Substitutions in a minibinder against a RimJ/RimL family N-acetyltransferase

The target is a RimJ/RimL family protein N-acetyltransferase from Actinomadura madurae.

Target sequence: MPNKYSVTLTPVTEDDYELLSQWTSSDTWVYASGIQGHTSAADLKAFLARVDDKFLIVCTPDGQPLGMVSWKPTDTPGNYVVGTMIGDAGMWGAGFGLEATILLVGMLFDSKNAHRVEFTCGTFNRRAVENFCAGMITVEGVLRDRYFVDGAYHDALIGSVLRDEYYALRRPSEIVPAADKDAARRLVADFLEKNPIVPRDVPAAAPTATEGQRA

Starting binder sequence: MTAAEQISDLLYMKIKMTVRKEGRNGPTADQIADRVLEKNPDVGGDLRELIRQVAEEALAEWRAAQ

The predicted pose of the binder on its target:
């Protein structure tokens, strides 16, 4: 019998900002980010509307919010920085954070054409360190004294997952059956053979990489 | 239907991640299954056998790629 995912990722709705404000003002946020926050729901909404970071709510299958995930593109195409936070400390240890992270990473590779997904975690965060060691992430280094928590400096781990490493872990997917893809490609090829696209004349100064070739 | 097709995508990936992390230690498929399930000891024997079978395949793939 297949084991189901225990969480889903859903869009942030207007009703979620009060809960996000509570989570980001809590000790949970310190453990997730190394930053003490005290931000009202209104200020948080305004802040999230201005940043490049994107957010999704982590929910149980019956829709109960558990936390959030985030991603941010960098200046390098296909590179993303991600984060995961489970809002209630009583919910830690059930694997929800790891499951949410895996769903987010899958979305980035499958739908955003990611090449590299980057993670950091504070070495004060036992759960995040366990996730770093779970086998998906290549640990690339230690960022010395990266966080200040409980009156002391702490290192962080930095790591990443590359596209080919992710797909080596993923079972093959055929949401669109291979036979249907092949049949559709043949129909297009047959149509274009019978109905050639007439190229527009190209000025002599700039030939294109695809000029003069089609199969 | 294969064992891999009978388990969730997340569980399949967890098995593959565990093999990637532990494979150099020379584990058996049973040892991988035990590691995958260490925080879920109550899993029934049928599901554990599916996990062991997927782990056996994943170990073989990992060893061939080394």

All structures and binding outcomes described here come from computation, and none has been measured.

1. The first mutant is S8Y+M17Y, changing a residue in the binder's N-terminal loop and one in its first helix. The starting design, our baseline, has no reliable docked position, so neither old residue has contacts we can assign. The pair is computed to be unfavorable. With the two tyrosines the placement is still uncertain, leaving no structural explanation.

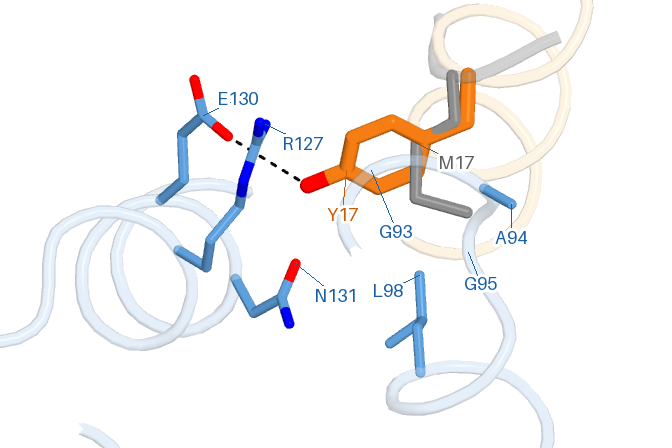
M17Y near target L98, R127, E130 and N131, with the old binder overlaid on the new pose, the old side chain in gray, the new one in orange and target residues in blue. Only one of the repeated predictions is pictured each time, with dashes for its possible hydrogen bonds; the discussion ignores those that don't recur across predictions.

2. S8N+L10K+Y12L changes the same loop serine and two helix residues, all without known partners. The predicted effect is negative. This mutant adds a charge and removes an aromatic ring, but it does not dock convincingly, so neither change can be tied to the result.

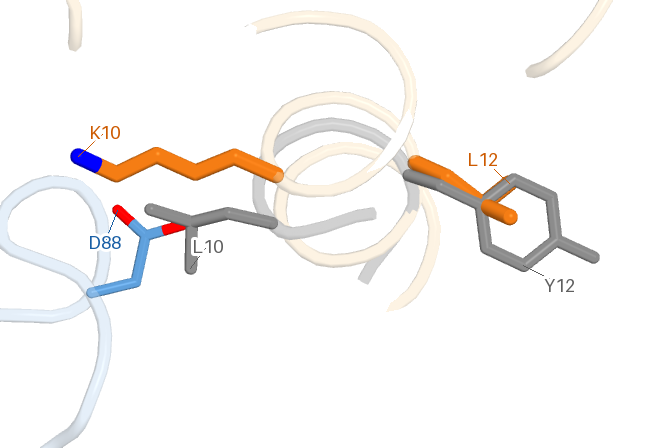
L10K and Y12L with target D88, the old binder overlaid on the new pose.

3. Q6E+I7M+D9W covers the junction of loop and first helix, where the baseline's contacts are likewise undefined. It is predicted to weaken binding. The acidic group moves from position 9 to 6 and a bulky indole takes its place, with no trustworthy complex emerging.

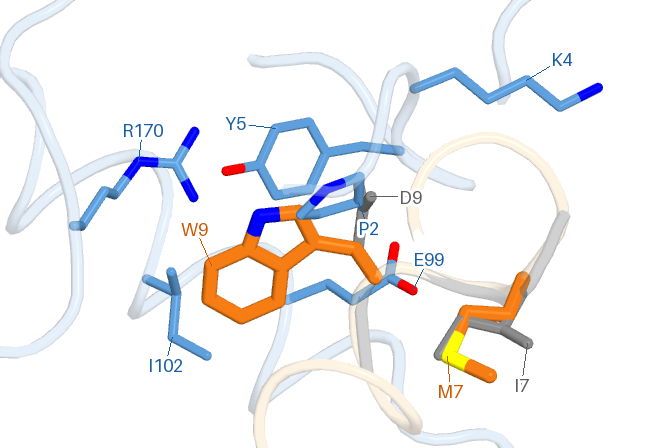
D9W and I7M with target P2, K4, Y5, E99, I102 and R170, the old binder overlaid on the new pose.

4. S8I+M17F returns to the unplaced serine and methionine, this time with hydrophobic replacements. The combination is computed to be unfavorable. As with the tyrosines, larger side chains here fail to define a binding mode.

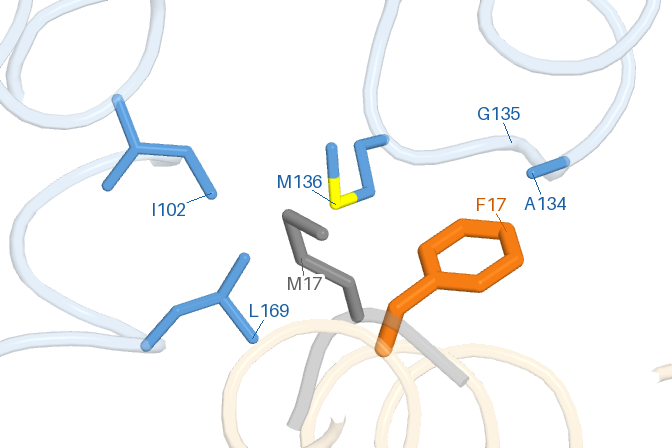
M17F with target I102, A134, G135, M136 and L169.

5. S8A+D9E+M17R removes a hydroxyl, lengthens an acid and puts a positive charge on the helix, at positions with no established contacts. Binding is predicted to weaken. The docking remains ambiguous, and the substitutions cannot be judged separately.

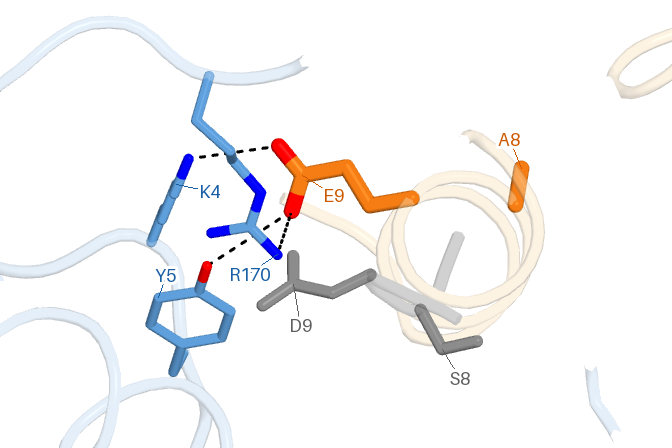
D9E and S8A with target K4, Y5 and R170, the old binder overlaid on the new pose.

6. M13G removes a side chain from the first helix, one whose partners are so far unknown. Its predicted effect is negative. There is no dependable pose to inspect, but glycine offers little surface for packing and tends to destabilize helices, either of which could contribute.

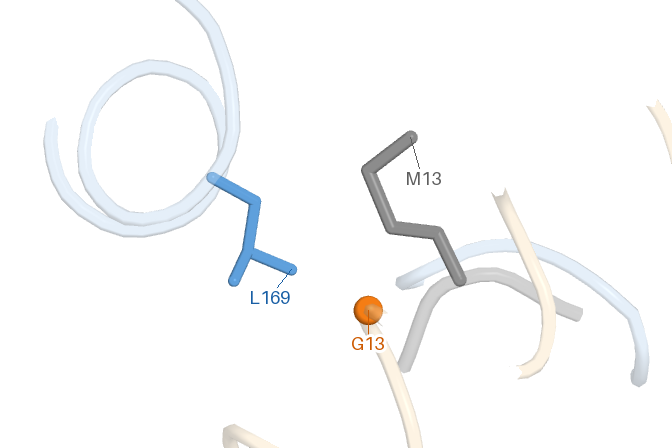
M13G with target L169, the old binder overlaid on the new pose.

7. L11F+Y12I shifts aromatic character one position along the helix, again between residues with no assignable contacts. The mutant is computed to be unfavorable. Its position on the target is unresolved and gives no clue why.

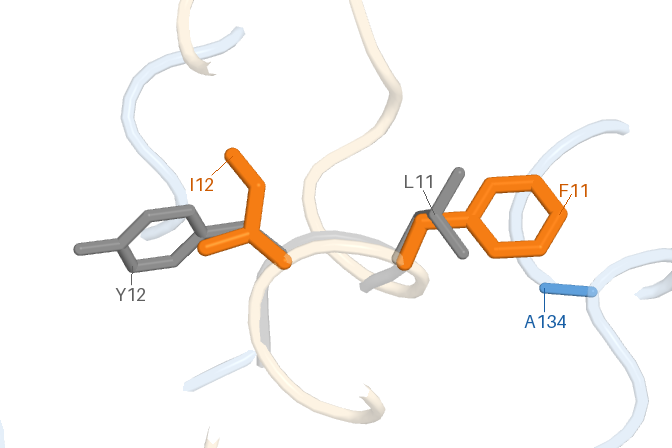
Y12I and L11F with target A134, the old binder overlaid on the new pose.

8. E5L replaces an acidic loop residue, also without a defined partner, with a hydrophobic one. It is predicted to strengthen binding greatly and becomes the baseline. The binder now has a defined pose: its loop hydrogen-bonds to target R171, and its first helix lays M13 and M17 against a hydrophobic patch including target I102, M136 and L169. The new leucine only grazes R171, so its own contacts do not explain the gain. It may act indirectly, through the conformation of the loop.

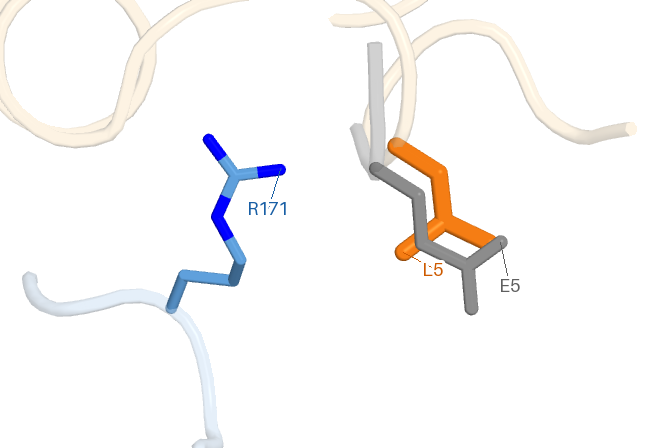
E5L with target R171.

9. I7L+S8N+Y12L is built on the E5L baseline. There, binder I7 and S8 make backbone hydrogen bonds to target R171, S8 also rests against target N3, and Y12 lies on target R170 and R171. The predicted effect is strongly negative. N8 keeps the N3 contact, but positions 7 and 8 lose their hydrogen bonds, as does binder A4, and L12 merely brushes target L169. Binder R20 also loses its salt bridge to target E165. A few new packing contacts appear elsewhere, but they probably cannot replace the grip on R171.

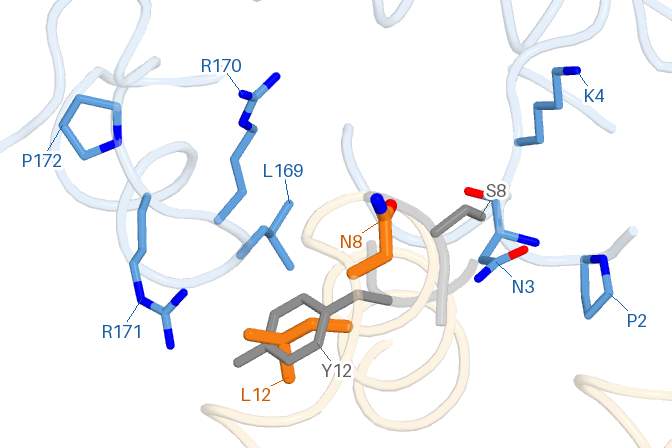
S8N and Y12L with target N3, K4, L169, R170 and R171.

10. D9S+L10A+M17L alters the first helix. In the baseline, D9 forms a salt bridge with target R171, L10 sits against target Y5 and E99, and M17 reaches target L98, I102, A134, G135, M136 and L169. The mutant is computed to be highly unfavorable. The binder shifts, bringing S9 to target E99 and I102 and A10 to L98 and E99, while L17 retains only G135 and L169. Binder R20 loses its hydrogen bonds to the backbone of target G135 and M136. Losing the salt bridge and nonpolar packing together plausibly lets the helix slide, though no single substitution can be blamed.

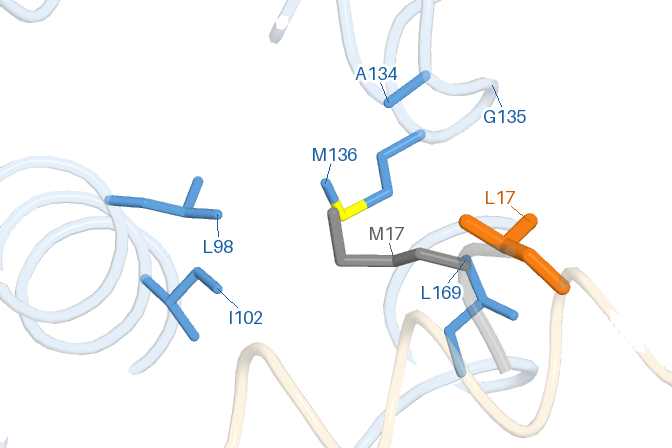
M17L with target L98, I102, A134, G135, M136 and L169.

11. D9Y+Y12L replaces both the aspartate that pairs with target R171 and the tyrosine lying on R170 and R171. Binding is predicted to weaken sharply, and the binder no longer has a well-defined position. An arginine can hold a carboxylate with its charged tip and an aromatic ring along its flank, and removing both partners at once likely undoes this anchor.

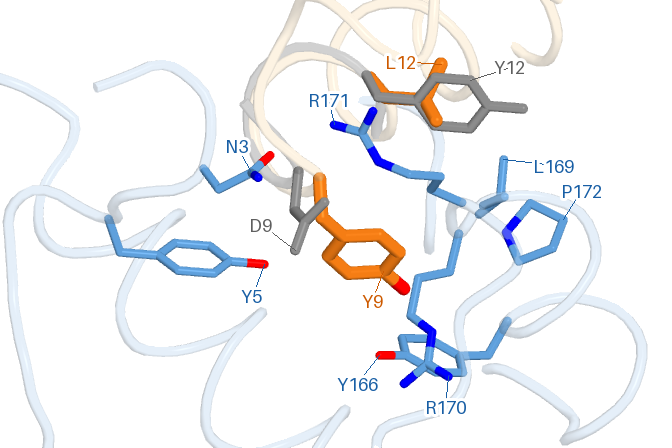
D9Y and Y12L with target N3, Y166, L169, R170 and R171, the mutant overlaid on the baseline pose.

12. M13F+R35I pairs an interface position with one in the second helix. M13 contacts target I102, M136, Y166 and L169, whereas R35 has no lasting contact with the target. The mutant is computed to be favorable, and both substitutions join E5L in the baseline. F13 keeps the methionine's partners and adds R170, while I35 makes no consistent contact. Binder S8 moves from target N3 to K4, and binder K39 is no longer close to the similarly charged target R127. The ring probably fills the hydrophobic patch better, but reduced repulsion may also help, and the two substitutions are not tested apart.

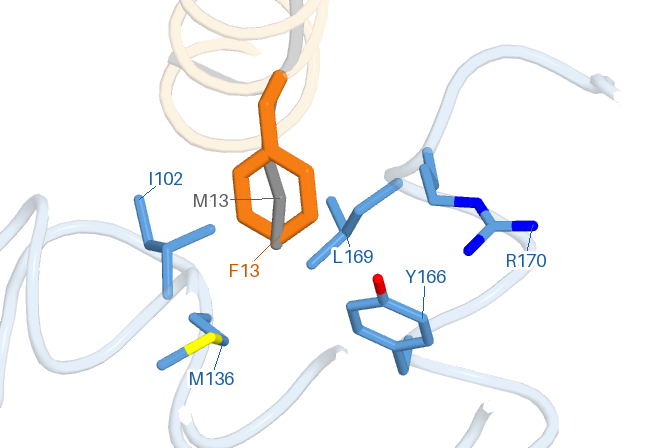
M13F with target I102, M136, Y166, L169 and R170.

13. I7H+L11I+L47M changes the isoleucine that makes a backbone hydrogen bond to target R171, along with two leucines that just touch target N3 and P2, respectively. The predicted effect is large and negative. No reliable pose remains, which such light side-chain contacts do not readily explain. The substitutions may disturb the loop or the binder's own packing.

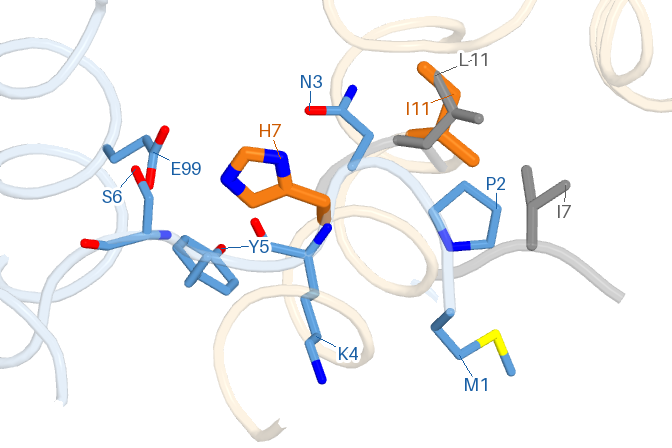
I7H and L11I with target M1, P2, N3, K4, Y5 and E99, the mutant overlaid on the baseline pose.

14. L5E+I7V+K39E restores the original glutamate, shortens the isoleucine and reverses a charge in the second helix. Beforehand, L5 skims target R171, I7 makes its backbone hydrogen bond there, and K39 has no persistent partner. The mutant is predicted to strengthen binding and becomes the baseline. E5 skims R171 too, V7 keeps the hydrogen bond, E39 has no stable contact, and binder M17 loses touch with target L98. These contacts do not account for the gain, although a more negative binder might suit the target's nearby arginines. Leucine at position 5 is evidently not needed in this background.

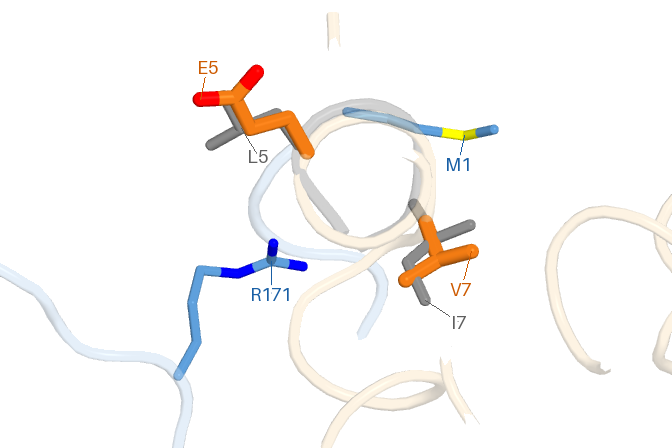
I7V and L5E with target M1 and R171.

15. M17I changes only the methionine, which now lies against target G135, M136 and L169. The substitution is computed to be unfavorable, so M17 stays. Isoleucine keeps those partners and even adds A134, so lost contacts are not the explanation. A flexible, unbranched side chain may fit this surface better than a rigid one branched near the backbone.

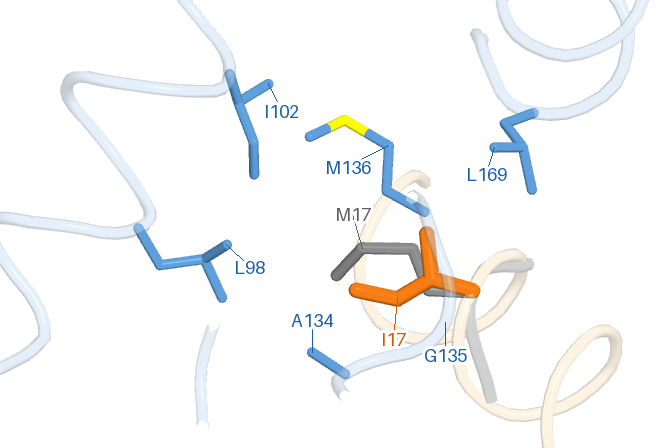
M17I with target A134, G135, M136 and L169.

16. L10K puts a charge in place of the leucine resting on target Y5 and E99. It is predicted to weaken binding, and the baseline is kept. The lysine preserves both contacts and adds a salt bridge to E99 and a hydrogen bond to target S6, while binder S8 loses its packing against target K4. The cost of stripping water from the charged group may outweigh the new polar bonds.

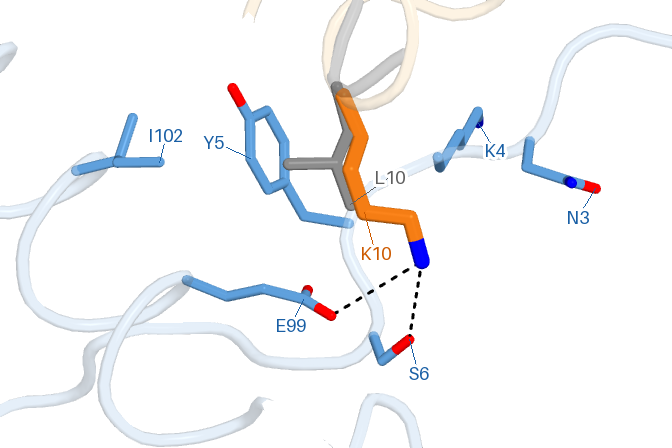
L10K with target K4, Y5, S6 and E99.

The best design is the mutant from paragraph 14, which differs from the start by I7V+M13F+R35I+K39E. It has a confidently modelled interface and is predicted to bind far better than the starting design.

Final binder sequence: MTAAEQVSDLLYFKIKMTVRKEGRNGPTADQIADIVLEENPDVGGDLRELIRQVAEEALAEWRAAQ

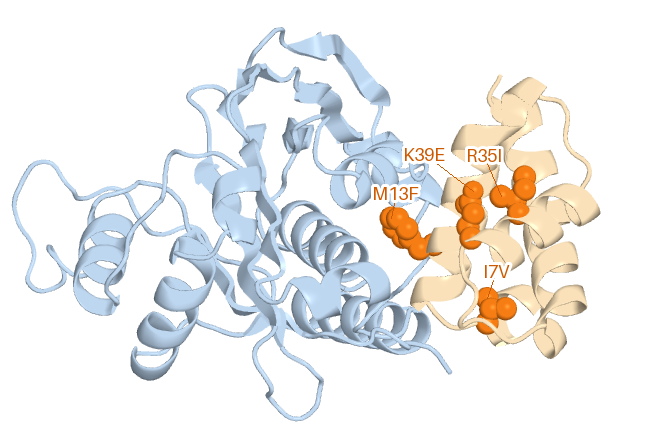
The final complex, with the target in pale blue, the binder in pale orange and side chains that differ from the start as orange spheres.

The predictions favor a binder that holds target R171 while laying a helix across the neighboring hydrophobic patch. At R171, that means backbone hydrogen bonds from binder A4, V7 and S8, an acid at position 9 and an aromatic ring at 12. The patch around target I102, M136, Y166 and L169 suits a large hydrophobic residue at 13, with phenylalanine in the best design, and a flexible methionine at 17. Leucine is preferred to lysine at 10, against target Y5 and E99.

Farther along the helix, binder R20 pairs with target E165 and hydrogen-bonds to T138 and the backbone of G135 and M136. Binder K16 bonds to the backbone of target A168, and K21 rests on A134 and G135. These long basic side chains look worth keeping, though none is varied here, and less positive charge on the second helix may help.

The predictions argue against glycine at 13, isoleucine at 17, lysine at 10, and combinations that remove D9 or Y12 or disrupt the loop's hydrogen bonds. Here an extra contact, even a salt bridge, does not guarantee stronger predicted binding.